# A minibinder against a YCII-related protein

The binder covers a patch of a YCII-related domain-containing protein from Sphingomonadales, where a helical stretch lies beside a loop and strand near the end of the chain. The surface mixes aliphatic side chains, exposed backbone and charged groups.

Target sequence: MTATGWKLDPACRELLLDLFPPHWHDMIADHITLAGHAAKDAPLPTETTATVIGHADDGEGLEALVVAIAGSAKRPDGSIFHITWSLDRALGRKAVESNELLTRDGWRPLAVPIEITIIPARF

Starting binder, 66 residues: NKNEKQYNILLSIIEKFKKTYPPFAGELEELKAKLKASGLNAETLKEIRKALREYIEAAYEEEKRR

The predicted pose of the binder on its target:
């Protein structure tokens, strides 16, 4: 079982970490998932830019940045493109919970969207 | 080439902020000048990233008042 999506360009990742310092102890800031249970031969996505448009933090150990890709924050399945930013493993938080956080609680729109480079990948 | 990529992103952010938040335009023009004078120096770029974080937070607080 393979996930497909994008990794963050390292220079963009460094920049974003300074603009949005991780709130919780366990920094993730790693990737954007397109499909979490893709066939082993599923094609990689072709987009190489994303726009950071939002920030969410539940105050209980989970933080994410919301992104738009090709003009939309919605994945094909209707869930929300995001980068799990930081989490607190001691509170039992896991990256997959970002999907529920964004769906139930929404996010805070950024005052100025930030365009970044992303790299298609399997992981 | 990492510093050049960050320079271009920072320049884009500063220009968007100047257009979106006119009261900050003077301070953002000074930040733009610092960016252009940076010589792609990593420590200077980091200072600019940290300054932009402060403007991002300030802009958010302004929008909450509206």
């Amino acid at each position: 079982m393979t996930a497909t999506g994008w990794k963050l360009d390292p220079a963009c990742r460094e920049l974003l970490l300074d603009l949005f310092p991780p709130h919780w102890h366990d920094m993730i800031a790693d990737h954007i998932t397109l499909a979490g249970h893709a066939a082993k031969d599923a094609p990689l996505p072709t987009e190489t830019t994303a726009t950071v448009i939002g920030h969410a933090d539940d105050g209980e150990g989970l933080e994410a940045l919301v992104v738009a890709i090709a003009g939309s924050a919605k994945r094909p399945d209707g869930s929300i493109f995001h980068i799990t930013w930081s989490l607190d493993r001691a509170l039992g938080r896991k990256a997959v919970e970002s999907n529920e956080l964004l769906t139930r609680d929404g996010w805070r729109p950024l005052a100025v969207p930030i365009e970044i480079t992303i790299i298609p990948a399997r992981f | 080439n990492k510093n050049e990529k960050q320079y271009n992103i920072l320049l884009s952010i500063i220009e968007k902020f100047k257009k979106t938040y006119p009261p900050f335009a003077g301070e953002l023009e000074e930040l733009k000048a610092k960016l252009k004078a940076s010589g792609l120096n990593a420590e200077t770029l980091k200072e600019i990233r940290k300054a932009l974080r402060e403007y991002i937070e300030a802009a958010y607080e302004e929008e909450k008042r509206r």

On the target, the helical stretch presents Ala11, Leu15 and Leu19 alongside the acidic Asp9, Glu14 and Asp18. The loop and strand contribute Arg108, Ala111, Val112 and Ile114. The binder meets this surface mainly with helices 1 and 3.

All structures and binding effects here are computed rather than measured, and may be mistaken. Each mutant is built on the running best, initially the starting binder, and compared with it.

## Q6H

Q6H, in helix 1, leaves predicted affinity about the same and is not kept. The binder's Gln6 lies against target Ala11 and Leu15, hydrogen-bonding to the Ala11 backbone and to Glu14. Histidine trades the Glu14 bond for simple contact but keeps the rest, which may be enough. Small gains and losses elsewhere appear to cancel.

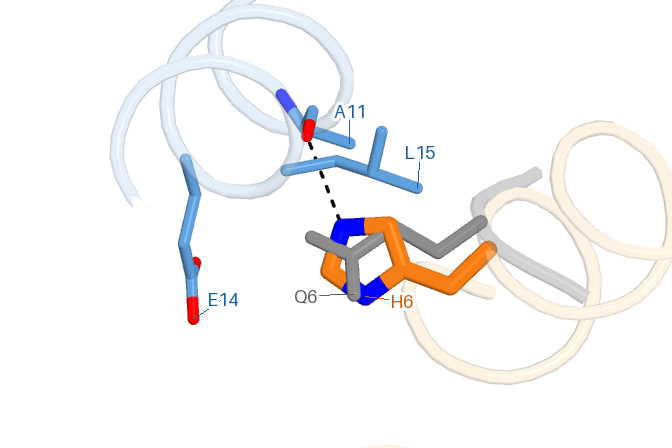
Q6H beside target Ala11, Glu14 and Leu15, with the old side chain gray, the new one orange and target residues blue. Dashes in these pictures mark polar contacts in a single prediction; the text counts only contacts that most of the models share.

## I56R

With I56R, in helix 3, the modelled interaction gets weaker, so Ile56 stays. Isoleucine rests on target Leu19, whereas arginine reaches Phe20 and hydrogen-bonds to the Val112 backbone. The new bond probably cannot repay the cost of bringing a charge into nonpolar surroundings.

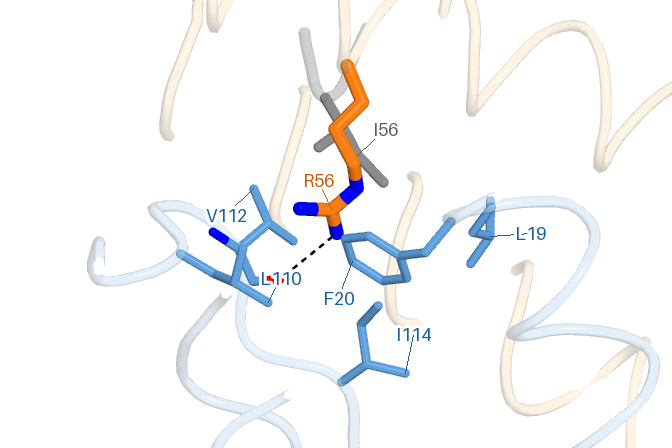
I56R among target Leu19, Phe20, Val112 and Ile114.

## L10Q + K46N

Computed binding goes down sharply with L10Q + K46N, and the pair is dropped. Beforehand, the binder's Leu10 touches target Leu15, and its Lys46 grazes target Asp18. The mutant cannot be placed reliably on the target. Losing a hydrophobic partner for Leu15 and losing a positive charge near Asp18 are both plausible causes.

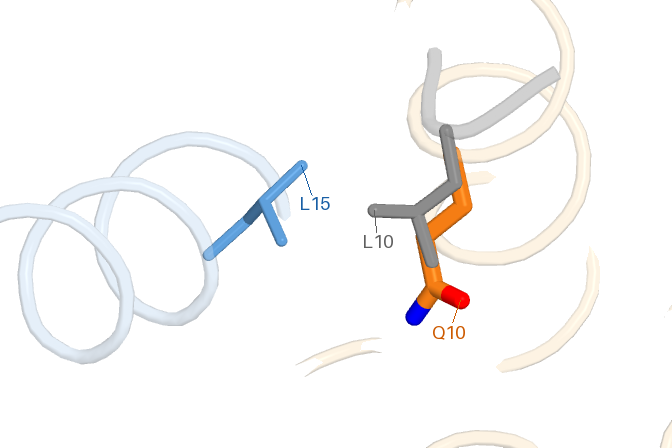
L10Q next to target Leu15.

## K5V

K5V is predicted to be harmless, but brings no advantage and is set aside. In helix 1, Lys5 touches target Ala11 and forms a salt bridge with Asp9. Valine keeps only the Ala11 contact. The bridge seems dispensable, as is common where water competes for both charges.

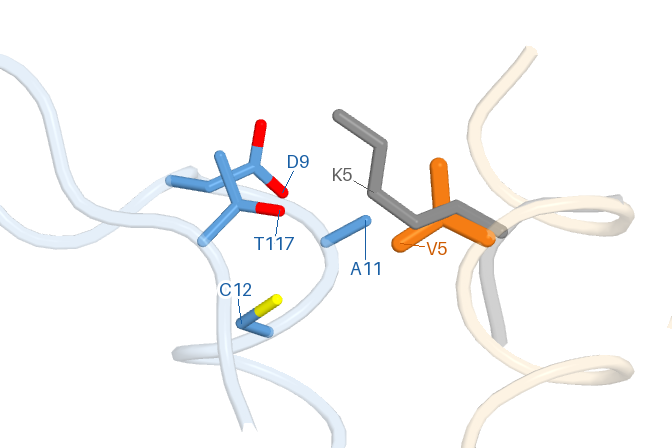
K5V near target Asp9, Ala11 and Cys12.

## Y21F

The modelled interaction holds steady with Y21F, and the running best keeps tyrosine. Either ring, carried on a binder loop, leans against target Ala111. They differ only by a hydroxyl, which evidently contributes little here.

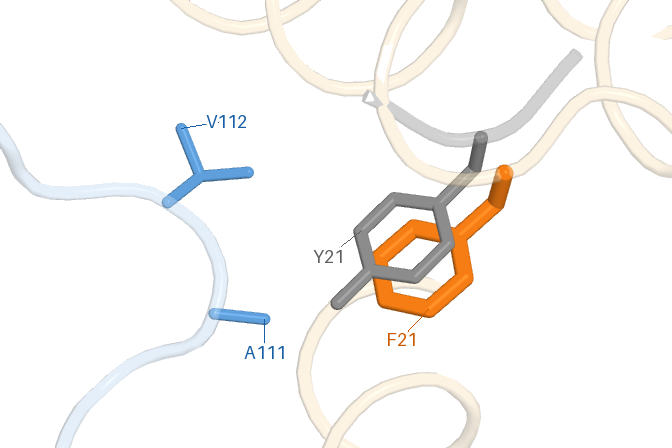
Y21F beside target Ala111 and Val112.

## F17W

Predicted affinity decreases with F17W, which is discarded. Phenylalanine and tryptophan both contact target Val112 from helix 1, so the contacts alone do not explain the loss. The larger indole may be harder to accommodate, and it finds no additional partner.

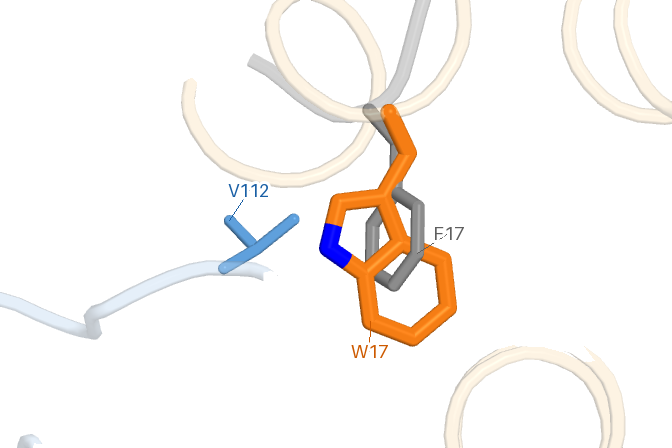
F17W against target Val112.

## K46R + I56K

K46R + I56K is predicted to be very harmful and is not adopted. The binder's Lys46 brushes target Asp18, but arginine there makes no lasting contact. At position 56, lysine only skims target Leu19 and Phe20, where isoleucine sat against Leu19. The result echoes I56R and suggests that charge is unwelcome here, although K46R may share the blame.

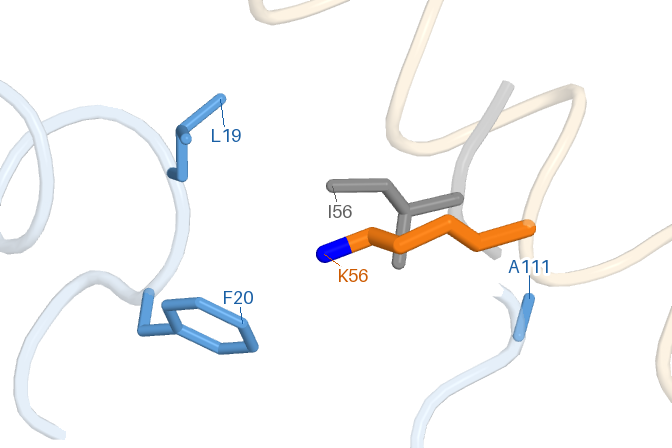
I56K near target Leu19, Phe20 and Ala111.

## E63Q

E63Q makes little difference to computed binding and is left behind. Late in helix 3, Glu63 only just reaches target Ala111, while neutral glutamine settles against it more fully. Neither the charge nor the closer contact appears to matter much.

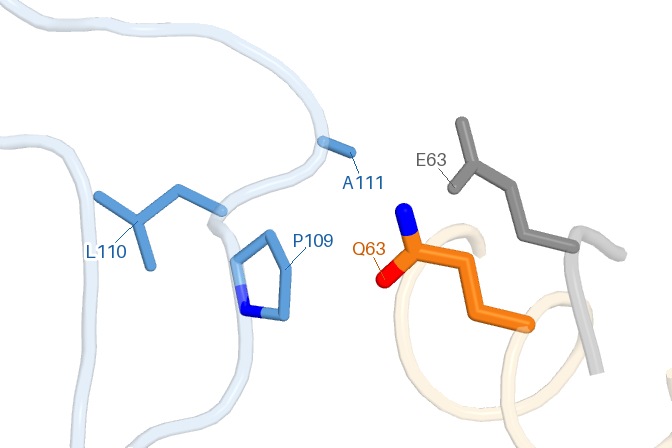
E63Q beside target Pro109, Leu110 and Ala111.

## R49K + I56V

Predicted affinity is essentially unchanged by R49K + I56V, so the running best stands. In helix 3, Arg49 lies along target Leu15 and forms a salt bridge with Asp18. Lysine does both and also touches Leu19, while the shorter Val56 loses its hold on that leucine. Either both conservative mutations are tolerated, or one offsets the other.

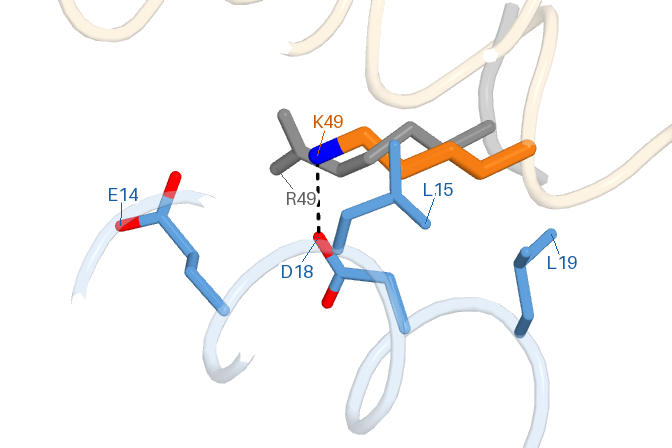
R49K among target Glu14, Leu15, Asp18 and Leu19.

## I9L + R53V

The modelled interaction gets much weaker with I9L + R53V, and neither mutation is retained. The binder's Ile9 normally meets target Leu15, and its Arg53 stretches across target Leu19 and Pro21. No dependable arrangement emerges for the mutant. Valine lacks arginine's reach and leucine branches differently from isoleucine, but their effects cannot be separated.

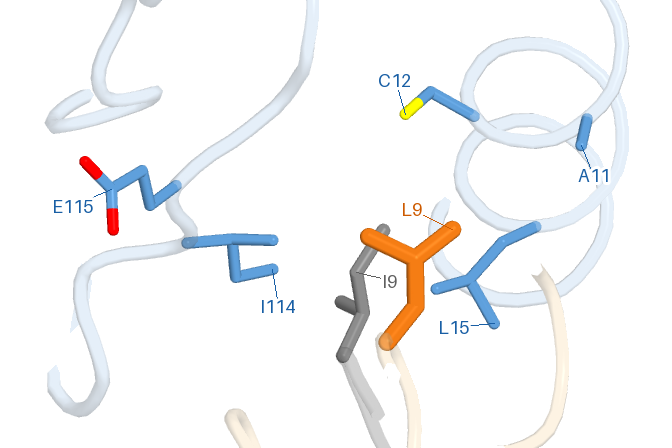
I9L near target Ala11, Cys12, Leu15 and Ile114.

## Q6R + K16I

For Q6R + K16I, predicted affinity decreases steeply, and the pair is rejected. The mutations replace Gln6, with its hydrogen bonds to target Ala11 and Glu14, and Lys16, which lies against target Val112. In principle arginine could pair with Glu14 and isoleucine could suit Val112, yet the mutant has no well-defined position on the target. Simple chemical matching does not explain this result.

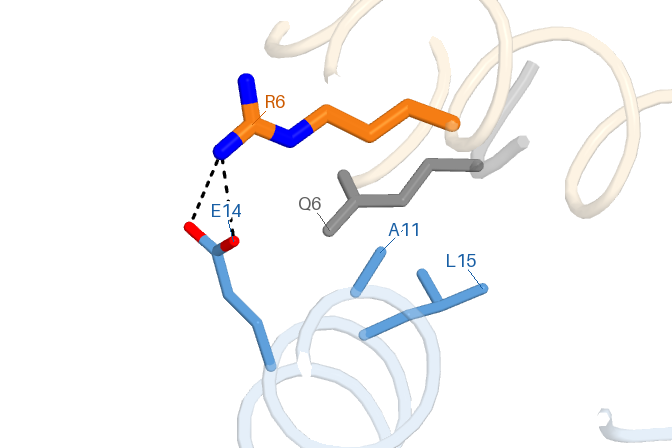
Q6R beside target Ala11, Glu14 and Leu15.

## F17Y + R49L

F17Y + R49L lowers computed binding and goes no further. The binder's Tyr17 keeps phenylalanine's contact with target Val112 and adds Ala111. Its Leu49 touches target Leu15, Asp18 and Leu19 but gives up arginine's salt bridge. An enlarged ring at 17, as in F17W, or a bulky nonpolar group beside Asp18 could be responsible.

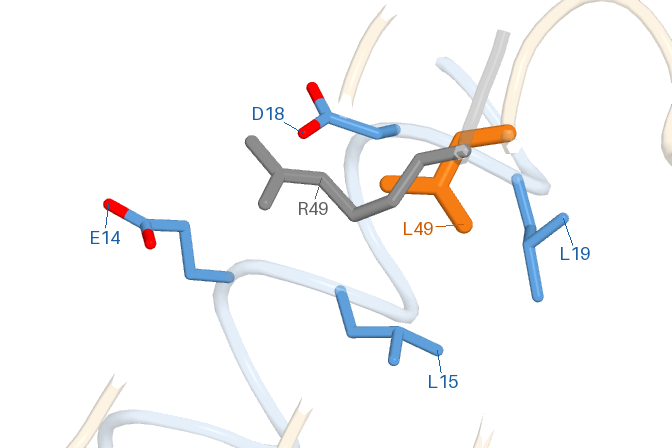
R49L among target Glu14, Leu15, Asp18 and Leu19.

## R49Y + I56V

A large fall in predicted affinity follows R49Y + I56V, which is not carried forward. Arginine's contacts with target Leu15 and Asp18, and isoleucine's with Leu19, give way to an uncertain placement of the whole binder. Since I56V is tolerated alongside lysine at 49, the comparison points to tyrosine. Its rigid ring may not fit where a flexible chain can.

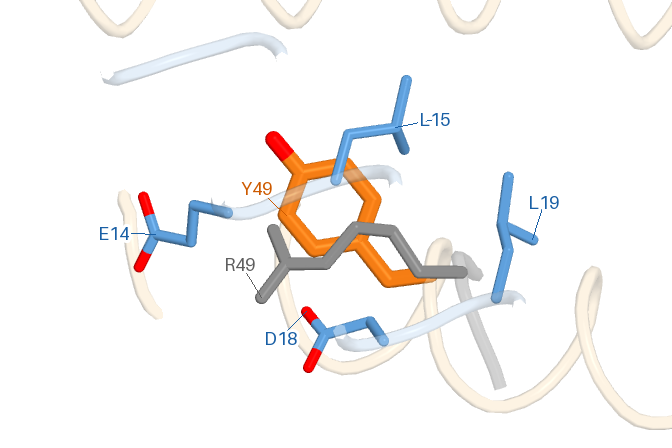
R49Y near target Glu14, Leu15, Asp18 and Leu19.

## Q6S + L52F

Q6S + L52F is predicted to be strongly harmful, leaving the running best as it is. Serine may be too short to reproduce glutamine's bonds to target Ala11 and Glu14. Phenylalanine adds bulk in helix 3, where Leu52 only grazes target Leu19. The predicted complex is too uncertain to show which matters.

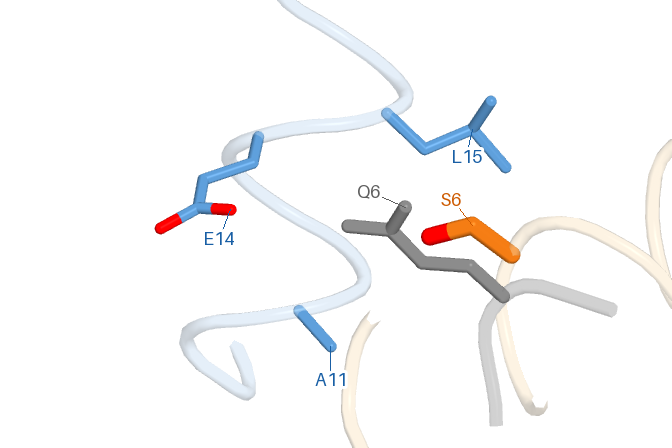
Q6S beside target Ala11, Glu14 and Leu15.

## R49A

With R49A, the modelled interaction gets stronger, and this mutant becomes the running best. Arginine's salt bridge to target Asp18 disappears, and alanine makes only light contact with Leu15, Asp18 and Leu19. However, the binder's Lys46 now forms the bridge to Asp18. A small, helix-favoring residue may let the surfaces settle together while a neighbor supplies the charge. Leucine and tyrosine offer neither that room nor the charge of arginine and lysine.

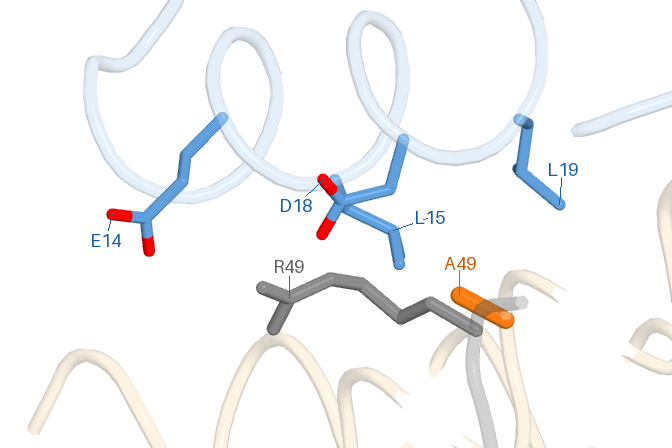
R49A facing target Glu14, Leu15, Asp18 and Leu19.

## I13G

Computed binding goes down when I13G is added, so isoleucine is retained. From helix 1, Ile13 rests against target Ile114, whereas glycine merely brushes Val112. The binder's Lys16 also loses Val112, although its Leu52 gains target Leu19. Glycine probably leaves a hydrophobic gap and may loosen the helix.

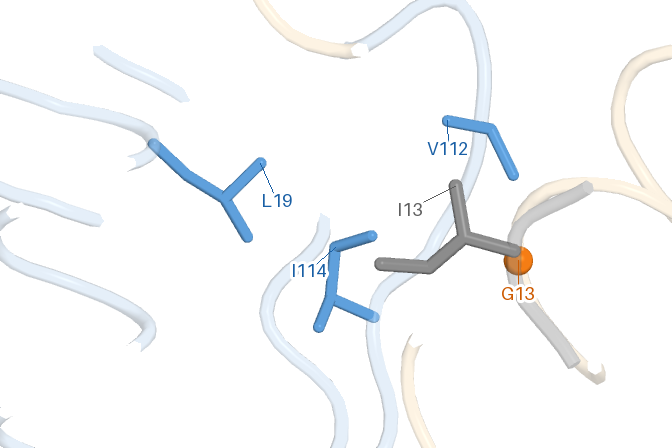
I13G near target Leu19, Val112 and Ile114.

## A49D

A49D weakens the modelled interaction severely, and Ala49 stays. Alanine sits lightly by target Leu15, Asp18 and Leu19, but with aspartate the binder has no convincing bound position. A carboxylate here would likely repel Asp18 and be poorly solvated beside the leucines.

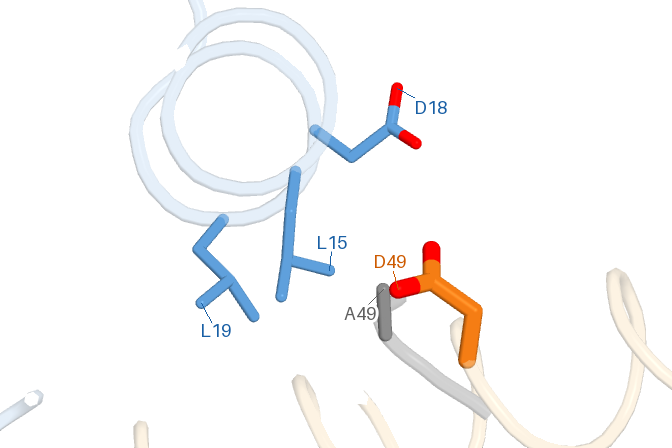
A49D beside target Leu15, Asp18 and Leu19.

## Y60N

Y60N leaves computed binding roughly level and is not kept. In helix 3, Tyr60 lies against target Arg108. Asparagine exchanges that contact for a hydrogen bond to the Ala111 backbone, and the binder's Ile9 gains contact with target Cys12. The trade appears even, suggesting that the aromatic ring is not essential.

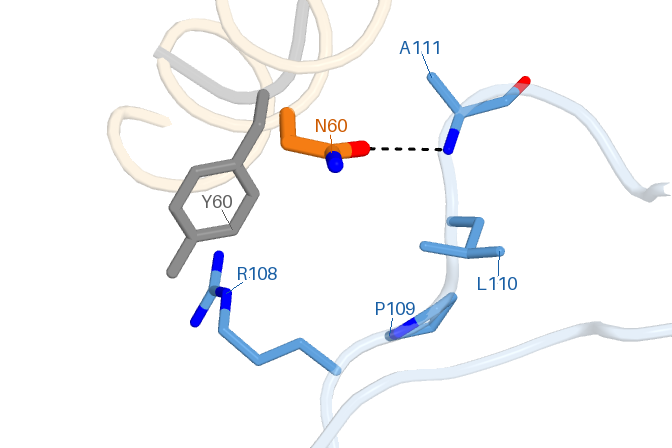
Y60N along target Arg108, Pro109, Leu110 and Ala111.

## F17L + Y60T

Predicted affinity increases with F17L + Y60T, and both mutations join R49A in the running best. The binder's Phe17, by now resting on target Ala111, gives way to a leucine that meets Val112. Threonine at 60 keeps tyrosine's contact with target Arg108 and also hydrogen-bonds to the Ala111 backbone.

Nearby, the binder's Ile13 gains target Leu19, and its Lys16 bonds to the backbone of target Pro113. Binder Lys2 and Lys5 lose some contact with target Glu14 and Ala11, respectively. Smaller side chains may let the binder sit closer to the loop, though neither mutation can be credited alone.

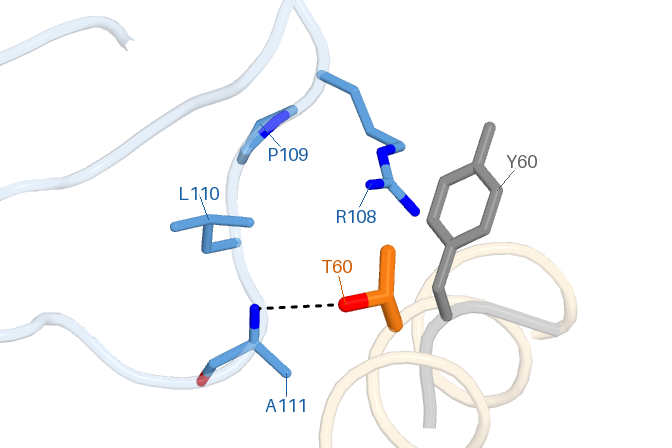
Y60T along target Arg108, Pro109, Leu110 and Ala111.

## The final design

The best design overall carries F17L + R49A + Y60T. Its predicted affinity is far higher than that of the starting binder, and its interface is modelled with confidence.

Final sequence: NKNEKQYNILLSIIEKLKKTYPPFAGELEELKAKLKASGLNAETLKEIAKALREYIEAATEEEKRR

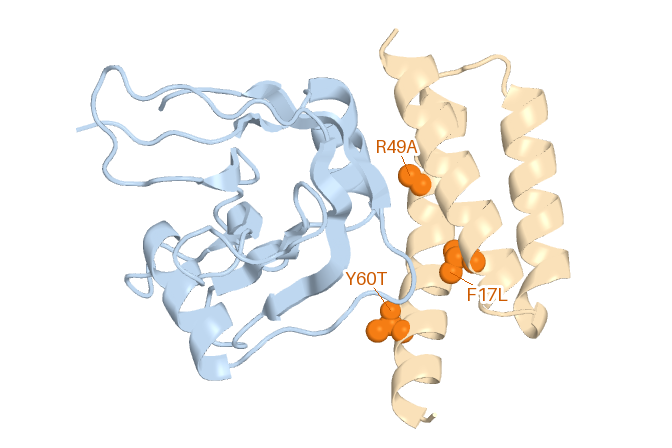
The whole final complex, with the target pale blue, the binder pale orange and the F17L, R49A and Y60T side chains as orange spheres.

## What this target wants from a binder

The predictions favor aliphatic side chains over the target's Leu15, Leu19, Val112 and Ile114. Binder Ile9 and Leu10 cover Leu15, Ile13 spans the other three, and Leu17 meets Val112. Of these positions, only 13 is shown by a single mutation to need its side chain. Position 49 does best as alanine against target Leu19, with binder Lys46 pairing with target Asp18. Position 56 is best left aliphatic.

Around this center, the modelled interface relies on polar side chains that can reach the target's backbone: binder Gln6 to Ala11, Lys16 to Pro113, Arg53 to Asp18 and Thr60 to Ala111. Binder Lys2, Lys5 and Glu57 add salt bridges to target Glu14, Asp9 and Arg108, respectively, although the one from Lys5 appears optional. Binder positions 21 and 63 tolerate the conservative changes tried.

The predictions argue against glycine at binder position 13, a ring larger than phenylalanine at 17, an acid or a bulky ring at 49, and a positive charge at 56.